Engineer: The target is a helix-turn-helix domain-containing protein from the FCB group: MNHLEHPDSIDGIIKEVSAKNTHVLCREVMSITDTMDVLRAKWNVEILTAIICGQTRFKDILAVVKGISENVLSDRLRQLADDRLIDKQECYGYPPRVEYRLTEHGKQLYGIVYQMTEWGVEHRRIMLG

The starting nanobody, numbered sequentially along its chain, is: QVQLQESGGGLVQAGGSLRLSCAASRSISGILATNWYRQPPGMQRELVATIMLGDLINYADSVKGRFTISRDRARNTVYLQMNSLKPEDTGVYYCNARIYRLGSGTIDEYWGQGTQVTVSS

Predicted starting complex, target first:
């Protein structure tokens, strides 16, 4: 679904009370699409899973997310930070290091992923049994 | 309140094996990861192995190929099989669970008391 900020087709449609309800419904559909864009992007879920599970260093995330290259992981981490789903923390210490952590926004999104995972595990059990 | 209890530590000669257990007091929903950390004498606590949601597993470089983490959901227990032990593996081993609280969206952490592993040369 596209990112329509101009609801000139569906949102502008008719049915006086329905037009108001149509605007709300279209906005909700666009919001689901925004969520799915994040979840559907290759490796985003795997990266977020690694971080929330405690893999806070670049090398550890790279080790867990199979098949991702260093360049792609670097780009994805930057994009996730730009989307305010993770923070990059530069830790003074001996030796100095960089850690990645989920933001509160990222933790809320991961609640959805967690529920999807639980459902998927049960679904697989049902399909195999 | 959930409690984690480690067991299986002890004294072992280099080249030997130990299996650590981390038992939860009850079934826990919302587990993101169960981790094994260790604290060598005079050093910081370090992550050794993790088993995550979806059965994703990661190991510290220093233990890869020698340690195996596994989970028995029926017993609410996570194991760390430690083979080919070295004196450098000596330390207190801690079990840690990270739990996602769906309602609040927060992550709680629970720690065990630790179990001593001593590897003599």
């Amino acid at each position: 679904m596209n990112h329509l900020e101009h609801p000139d087709s569906i949102d502008g449609i008719i049915k006086e009370v329905s037009a108001k309800n149509t605007h709300v419904l279209c906005r909700e559909v666009m919001s689901i699409t925004d969520t799915m864009d994040v979840l559907r992007a290759k490796w985003n879920v795997e990266i977020l899973t690694a971080i929330i599970c405690g893999q806070t260093r670049f090398k550890d995330i790279l080790a867990v997310v199979k098949g991702i290259s260093e360049n792609v992981l670097s780009d994805r981490l930057r994009q996730l930070a730009d989307d305010r789903l993770i923070d990059k923390q530069e830790c003074y210490g001996y030796p100095p290091r960089v850690e990645y952590r989920l933001t509160e926004h990222g933790k809320q999104l991961y609640g959805i992923v967690y529920q999807m995972t639980e459902w998927g595990v049960e679904h697989r059990r049902i399909m195999l049994g | 309140q959930v409690q984690l209890q480690e067991s299986g530590g002890g004294l072992v000669q280099a080249g030997g094996s130990l299996r650590l257990s981390c038992a939860a007091s009850r079934s826990i929903s919302g587990i993101l990861a169960t981790n094994w950390y260790r604290q060598p004498p005079g050093m910081q606590r370090e992550l050794v192995a993790t088993i995550m949601l979806g059965d994703l597993i990661n190991y510290a470089d220093s233990v890869k190929g020698r340690f195996t983490i596994s989970r028995d959901r029926a017993r609410n227990t996570v194991y760390l099989q430690m083979n080919s032990l070295k004196p450098e593996d000596t330390g207190v081993y801690y079990c840690n669970a990270r739990i996602y609280r769906l309602g609040s969206g927060t992550i709680d952490e629970y720690w065990g008391q630790g179990t001593q592993v001593t590897v003599s040369s």

Analyst: All the structures and outcomes here are computed predictions, untested by experiment.

Engineer: Suppose N58M were present. Would the nanobody become a poorer binder?

Analyst: No, it is predicted to be about as good as before. In CDR2, Asn58 hydrogen-bonds to target Gln55 and rests against Val64. Methionine gives up that bond but touches both residues and target Asp60, while binder Leu56 picks up target Glu46, Thr49 and Val64. The added packing may offset the lost bond. The parent sequence keeps Asn58.

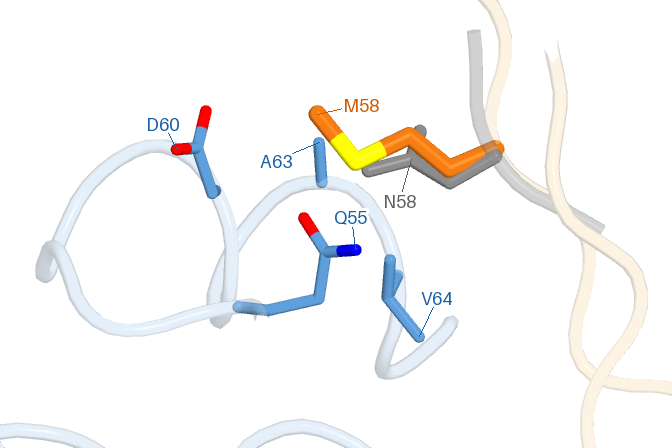
N58M, with the old side chain in gray, the new one in orange, and target Gln55, Asp60, Ala63 and Val64 in blue. Dashes in these pictures mark polar contacts in a single prediction; a bond that most other predictions lack is treated as absent in the text.

Engineer: Is L53A+R98Y harmful or helpful?

Analyst: Neither, the predictions suggest, so neither mutation is kept. Binder Leu53 grazes target Cys53, Tyr110 and Tyr114, whereas alanine makes no lasting contact. In CDR3, Arg98 hydrogen-bonds to the backbone of target Ile52; tyrosine instead packs against that residue and bonds to target Arg101. The nanobody shifts, gaining framework contacts with target Cys91 and Tyr94 but losing a hydrogen bond to Tyr114 and packing against Gln115. These changes may roughly cancel.

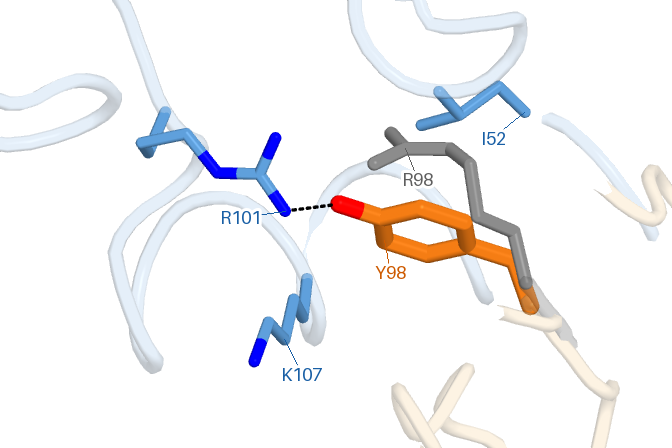
R98Y beside target Ile52, Arg101 and Lys107, with the old binder laid onto the new pose.

Engineer: What happens to binding if we go with L32F?

Analyst: Predicted binding gets far weaker. Leu32 in CDR1 sits against target Ile52, and with phenylalanine there the nanobody cannot be placed reliably. The rigid ring may be too bulky for the space, though there are no dependable contacts to confirm that. Leu32 stays.

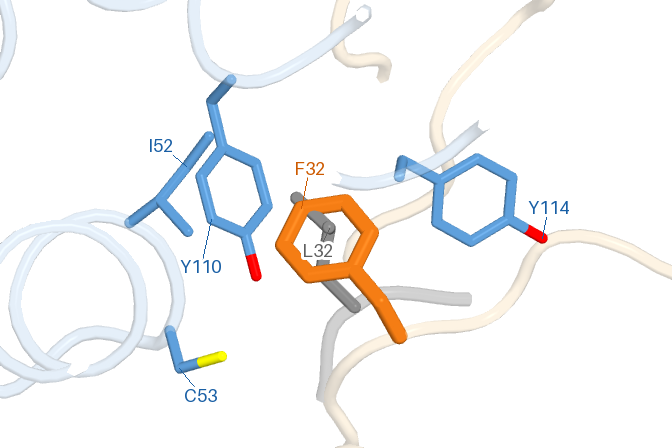
L32F with target Ile52, Cys53, Tyr110 and Tyr114.

Engineer: Suppose I31T+G54L were present. Would binding suffer?

Analyst: No, it is predicted to be far better, and both mutations enter the parent sequence. Binder position 31 only brushes target Tyr114, before and after. In CDR2, Gly54 has no stable contact, while leucine reaches Val45 and Glu46 on a target helix. Binder Leu56 also settles against target Glu46, Thr49 and Ala50. Burying nonpolar surface along this helix is a plausible reason, but the effects of the two mutations are not separated.

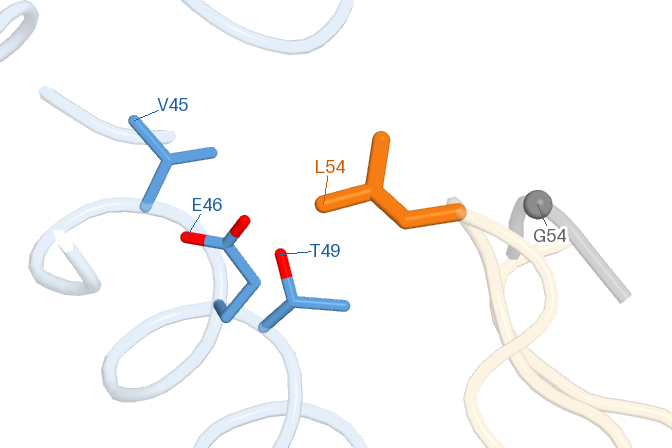
G54L with target Val45, Glu46 and Thr49.

Engineer: Is L56M harmful or helpful?

Analyst: Apparently neither, as modelled. Binder Leu56 lies against target Glu46, Thr49 and Ala50; methionine keeps the last two and trades Glu46 for Val64. Either hydrophobic side chain seems able to cover this patch, and the parent sequence retains leucine.

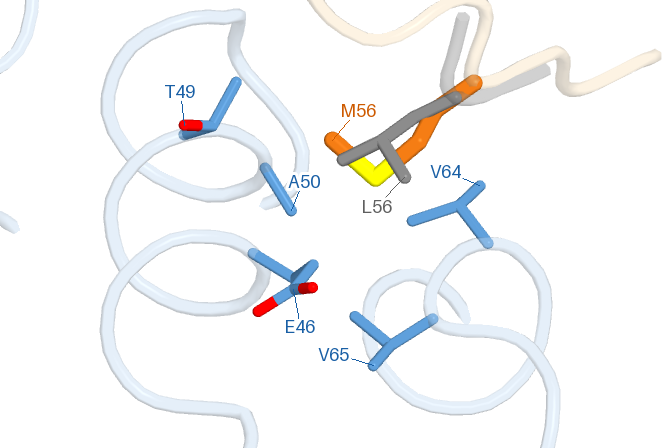
L56M with target Glu46, Thr49, Ala50, Val64 and Val65.

Engineer: What happens if we go with A33R+I57L?

Analyst: Binding is expected to be much weaker, so the pair is dropped. Ala33 in CDR1 nestles against target Cys53, and Ile57 in CDR2 just grazes target Val64. The mutant has no trustworthy pose. A long, charged arginine may not fit where a methyl group sat, but I57L could also contribute.

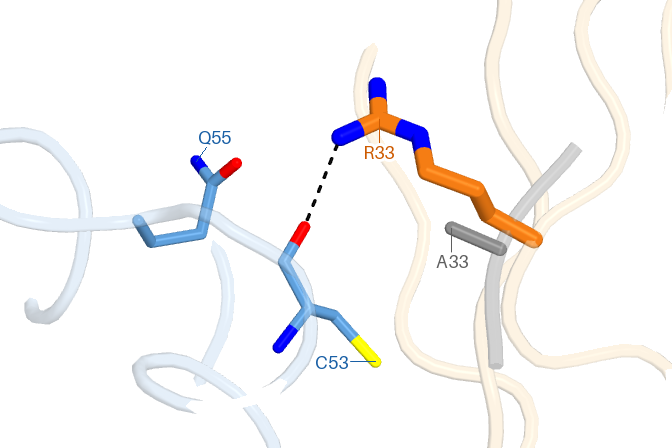
A33R with target Cys53 and Gln55.

Engineer: Suppose the nanobody carried G30W. Would it be a poorer binder?

Analyst: No, its computed binding is about the same. Gly30 in CDR1 hydrogen-bonds to target Tyr114 through its backbone. Tryptophan preserves that bond and adds packing against target Tyr114 and Glu118. Binder Leu32 gains target Cys53, but binder Ala33, Leu53 and Ile107 lose target Cys53, Tyr110 and Ile52, respectively, which may cancel the gains. Gly30 remains.

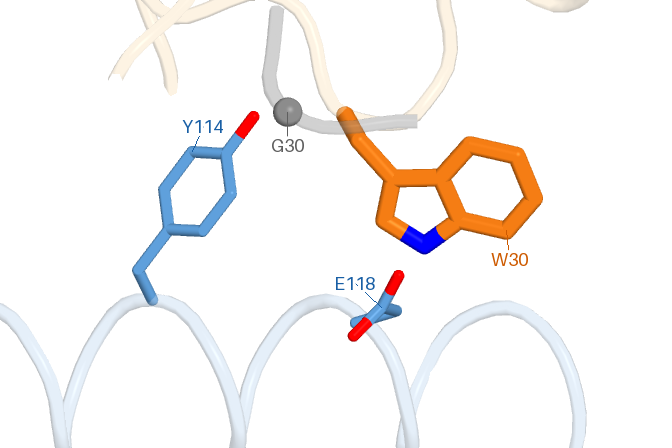
G30W beside target Tyr114 and Glu118, with the old binder laid onto the new pose.

Engineer: Does T31V harm or help?

Analyst: Neither, according to the prediction, and Thr31 stays. Valine swaps threonine's hydroxyl for a methyl group, and both residues only skim target Tyr114. Binder Tyr100 gains a hydrogen bond to the backbone of target Gly111, without evident benefit.

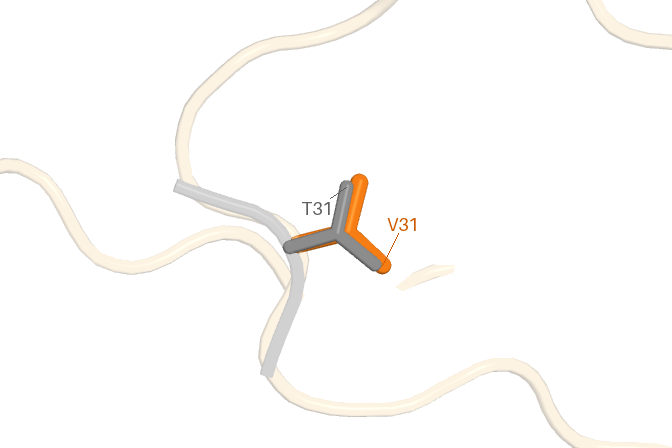
T31V, with no target residue close enough to be drawn.

Engineer: What happens to binding with L53F?

Analyst: It gets weaker in the prediction. In the current parent sequence, Leu53 leans on target Tyr110 and Tyr114. Phenylalanine keeps both and adds target Thr49 and Thr117, but binder Leu56 loses target Ala50. The ring may disturb neighboring CDR2 packing even as it touches more of the target. Leu53 is retained.

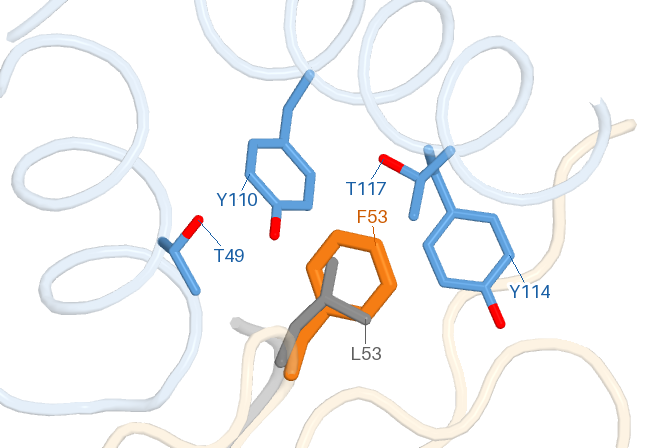
L53F with target Thr49, Tyr110, Tyr114 and Thr117.

Engineer: Suppose T31R were present. Would binding be poorer?

Analyst: No, it is expected to be about as good as before. Like threonine, arginine makes only glancing contact with target Tyr114. This binder position seems peripheral enough to tolerate both length and charge. The parent sequence is unchanged.

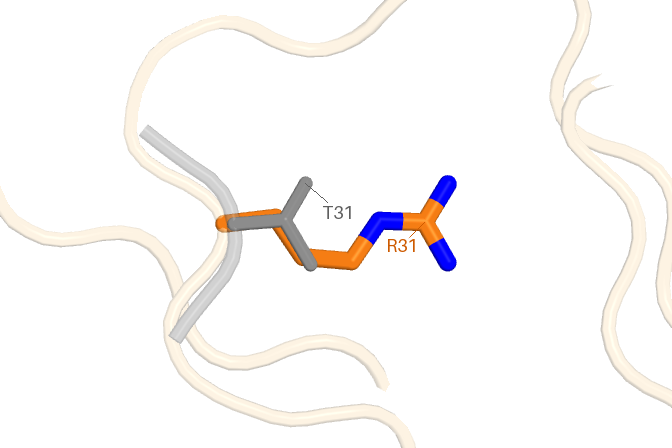
T31R, with no target residue near enough to show.

Engineer: Is G105L harmful or helpful?

Analyst: Helpful, the predictions suggest, and it joins the parent sequence. Gly105 in CDR3 has no persistent contact, whereas leucine lies against Gln108 on a target helix. Glutamine has a polar tip, but its methylene groups offer a surface that leucine can cover, which may explain the gain.

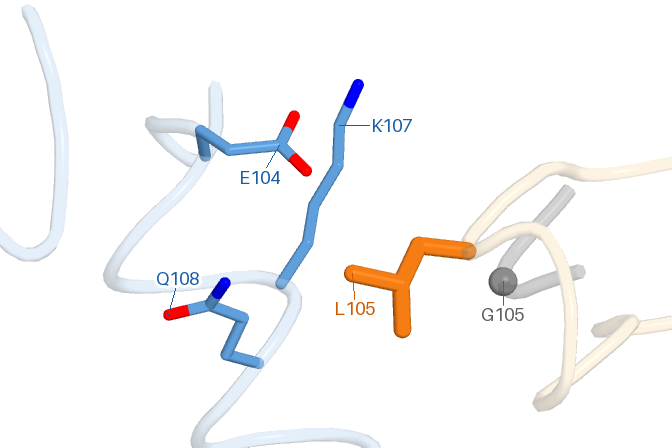
G105L with target Glu104, Lys107 and Gln108.

Engineer: What happens if we go with T50Y+L102Y?

Analyst: Modelled binding gets far weaker, and neither mutation is carried forward. Thr50 in CDR2 lightly touches target Gln55, while Leu102 in CDR3 fits against target Gly111 and Gln115. With both tyrosines, no reliable arrangement of the complex emerges. Either ring might crowd the interface, and this round cannot tell which.

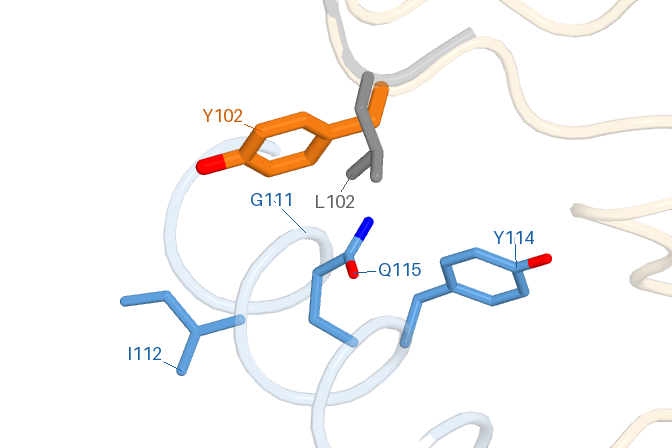
L102Y with target Gly111, Ile112, Tyr114 and Gln115.

Engineer: Suppose we had I99Y. Would that make a poorer binder?

Analyst: No, a better one by prediction, so the parent sequence takes it. Ile99 in CDR3 has no steady partner on the target, and even tyrosine only grazes Tyr114. Elsewhere, binder Leu32, Tyr100 and Leu105 gain target Cys53, Tyr114 and Lys107, respectively, while binder Leu53 and Leu54 lose target Tyr110 and Thr49. The benefit may be indirect, with the ring adjusting how the loops sit.

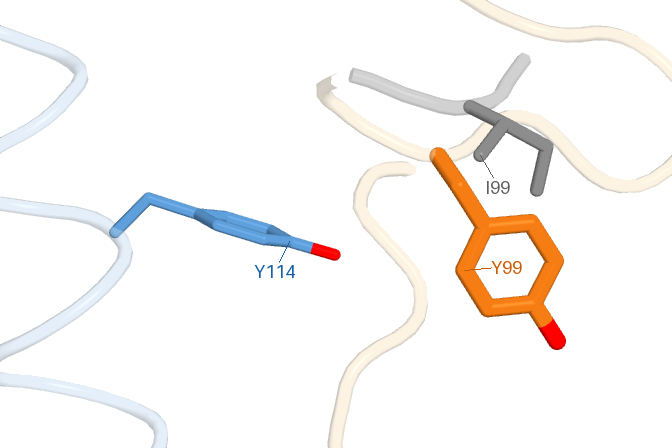
I99Y with target Tyr114.

Engineer: Is Y99F harmful or helpful?

Analyst: Neither, as computed. Phenylalanine brushes target Tyr114 just as tyrosine does, suggesting that the ring matters more than its hydroxyl. The parent sequence keeps Tyr99.

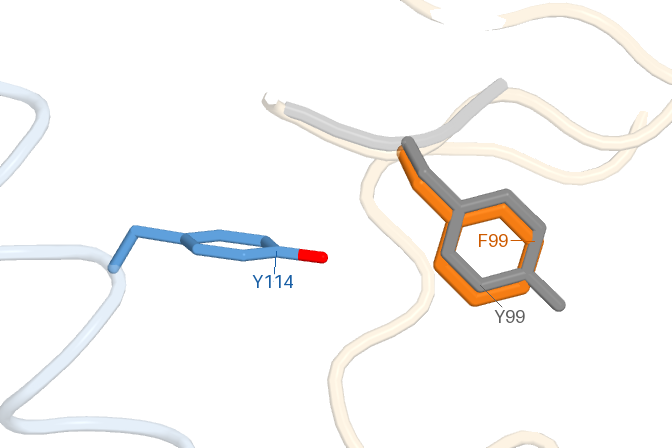
Y99F with target Tyr114.

Engineer: What happens to binding if we go with L54P?

Analyst: It is predicted to weaken greatly, so Leu54 stays. Leucine covers target Val45 and Glu46, whereas proline holds no stable contact. The pose moves, and binder Gly30, Leu32 and Leu56 lose their links to target Tyr114, Cys53 and Glu46, respectively. New contacts with target Gly93, Tyr94 and the Cys53 backbone apparently do not compensate. Besides removing leucine's packing, proline may force CDR2 into an unsuitable shape.

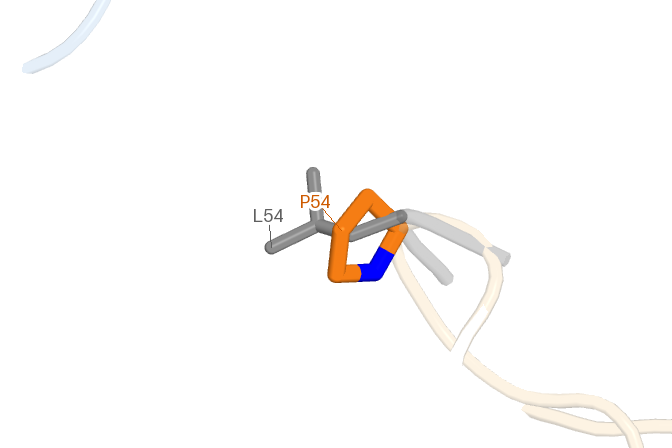
L54P, with the old binder laid onto the new pose and no target residue close enough to be drawn.

Engineer: Which design comes out best overall?

Analyst: The one with I31T+G54L+I99Y+G105L, predicted to bind far better than the starting nanobody: QVQLQESGGGLVQAGGSLRLSCAASRSISGTLATNWYRQPPGMQRELVATIMLLDLINYADSVKGRFTISRDRARNTVYLQMNSLKPEDTGVYYCNARYYRLGSLTIDEYWGQGTQVTVSS

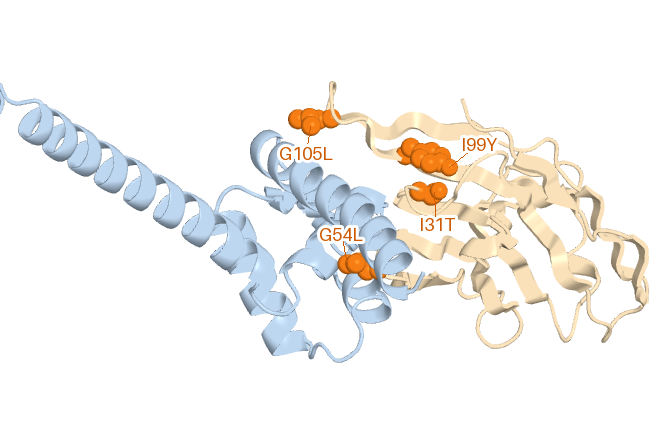
The final complex, with the target in pale blue, the binder in pale orange and the side chains that differ from the start as orange spheres.

Engineer: What does this target want from a binder?

Analyst: The predictions favor medium-sized hydrophobic side chains laid along its helices. In CDR2, Leu54 covers target Val45 and Glu46. Binder Leu56, where methionine also serves, covers target Glu46, Thr49, Ala50 and Val64. Binder Leu32, the small Ala33 and Met52 gather around target Ile52 and Cys53.

In CDR3, Tyr100 packs among target Ile52, Tyr110, Gly111 and Tyr114, and bonds to the Lys107 backbone. Binder Leu102 meets target Gly111 and Gln115, and binder Leu105 meets target Lys107 and Gln108. An aromatic ring is favored at binder position 99 despite little direct contact.

Hydrogen bonds also join the binder's Gly30 backbone to target Tyr114 and its Asn58 to target Gln55, though both binder positions tolerate the replacement tried, and position 31 accepts varied side chains.

The predictions argue against phenylalanine at binder positions 32 and 53 and proline at 54, and against A33R+I57L and T50Y+L102Y as pairs. Overall, they favor reaching uncovered helix surface over enlarging side chains that already fit.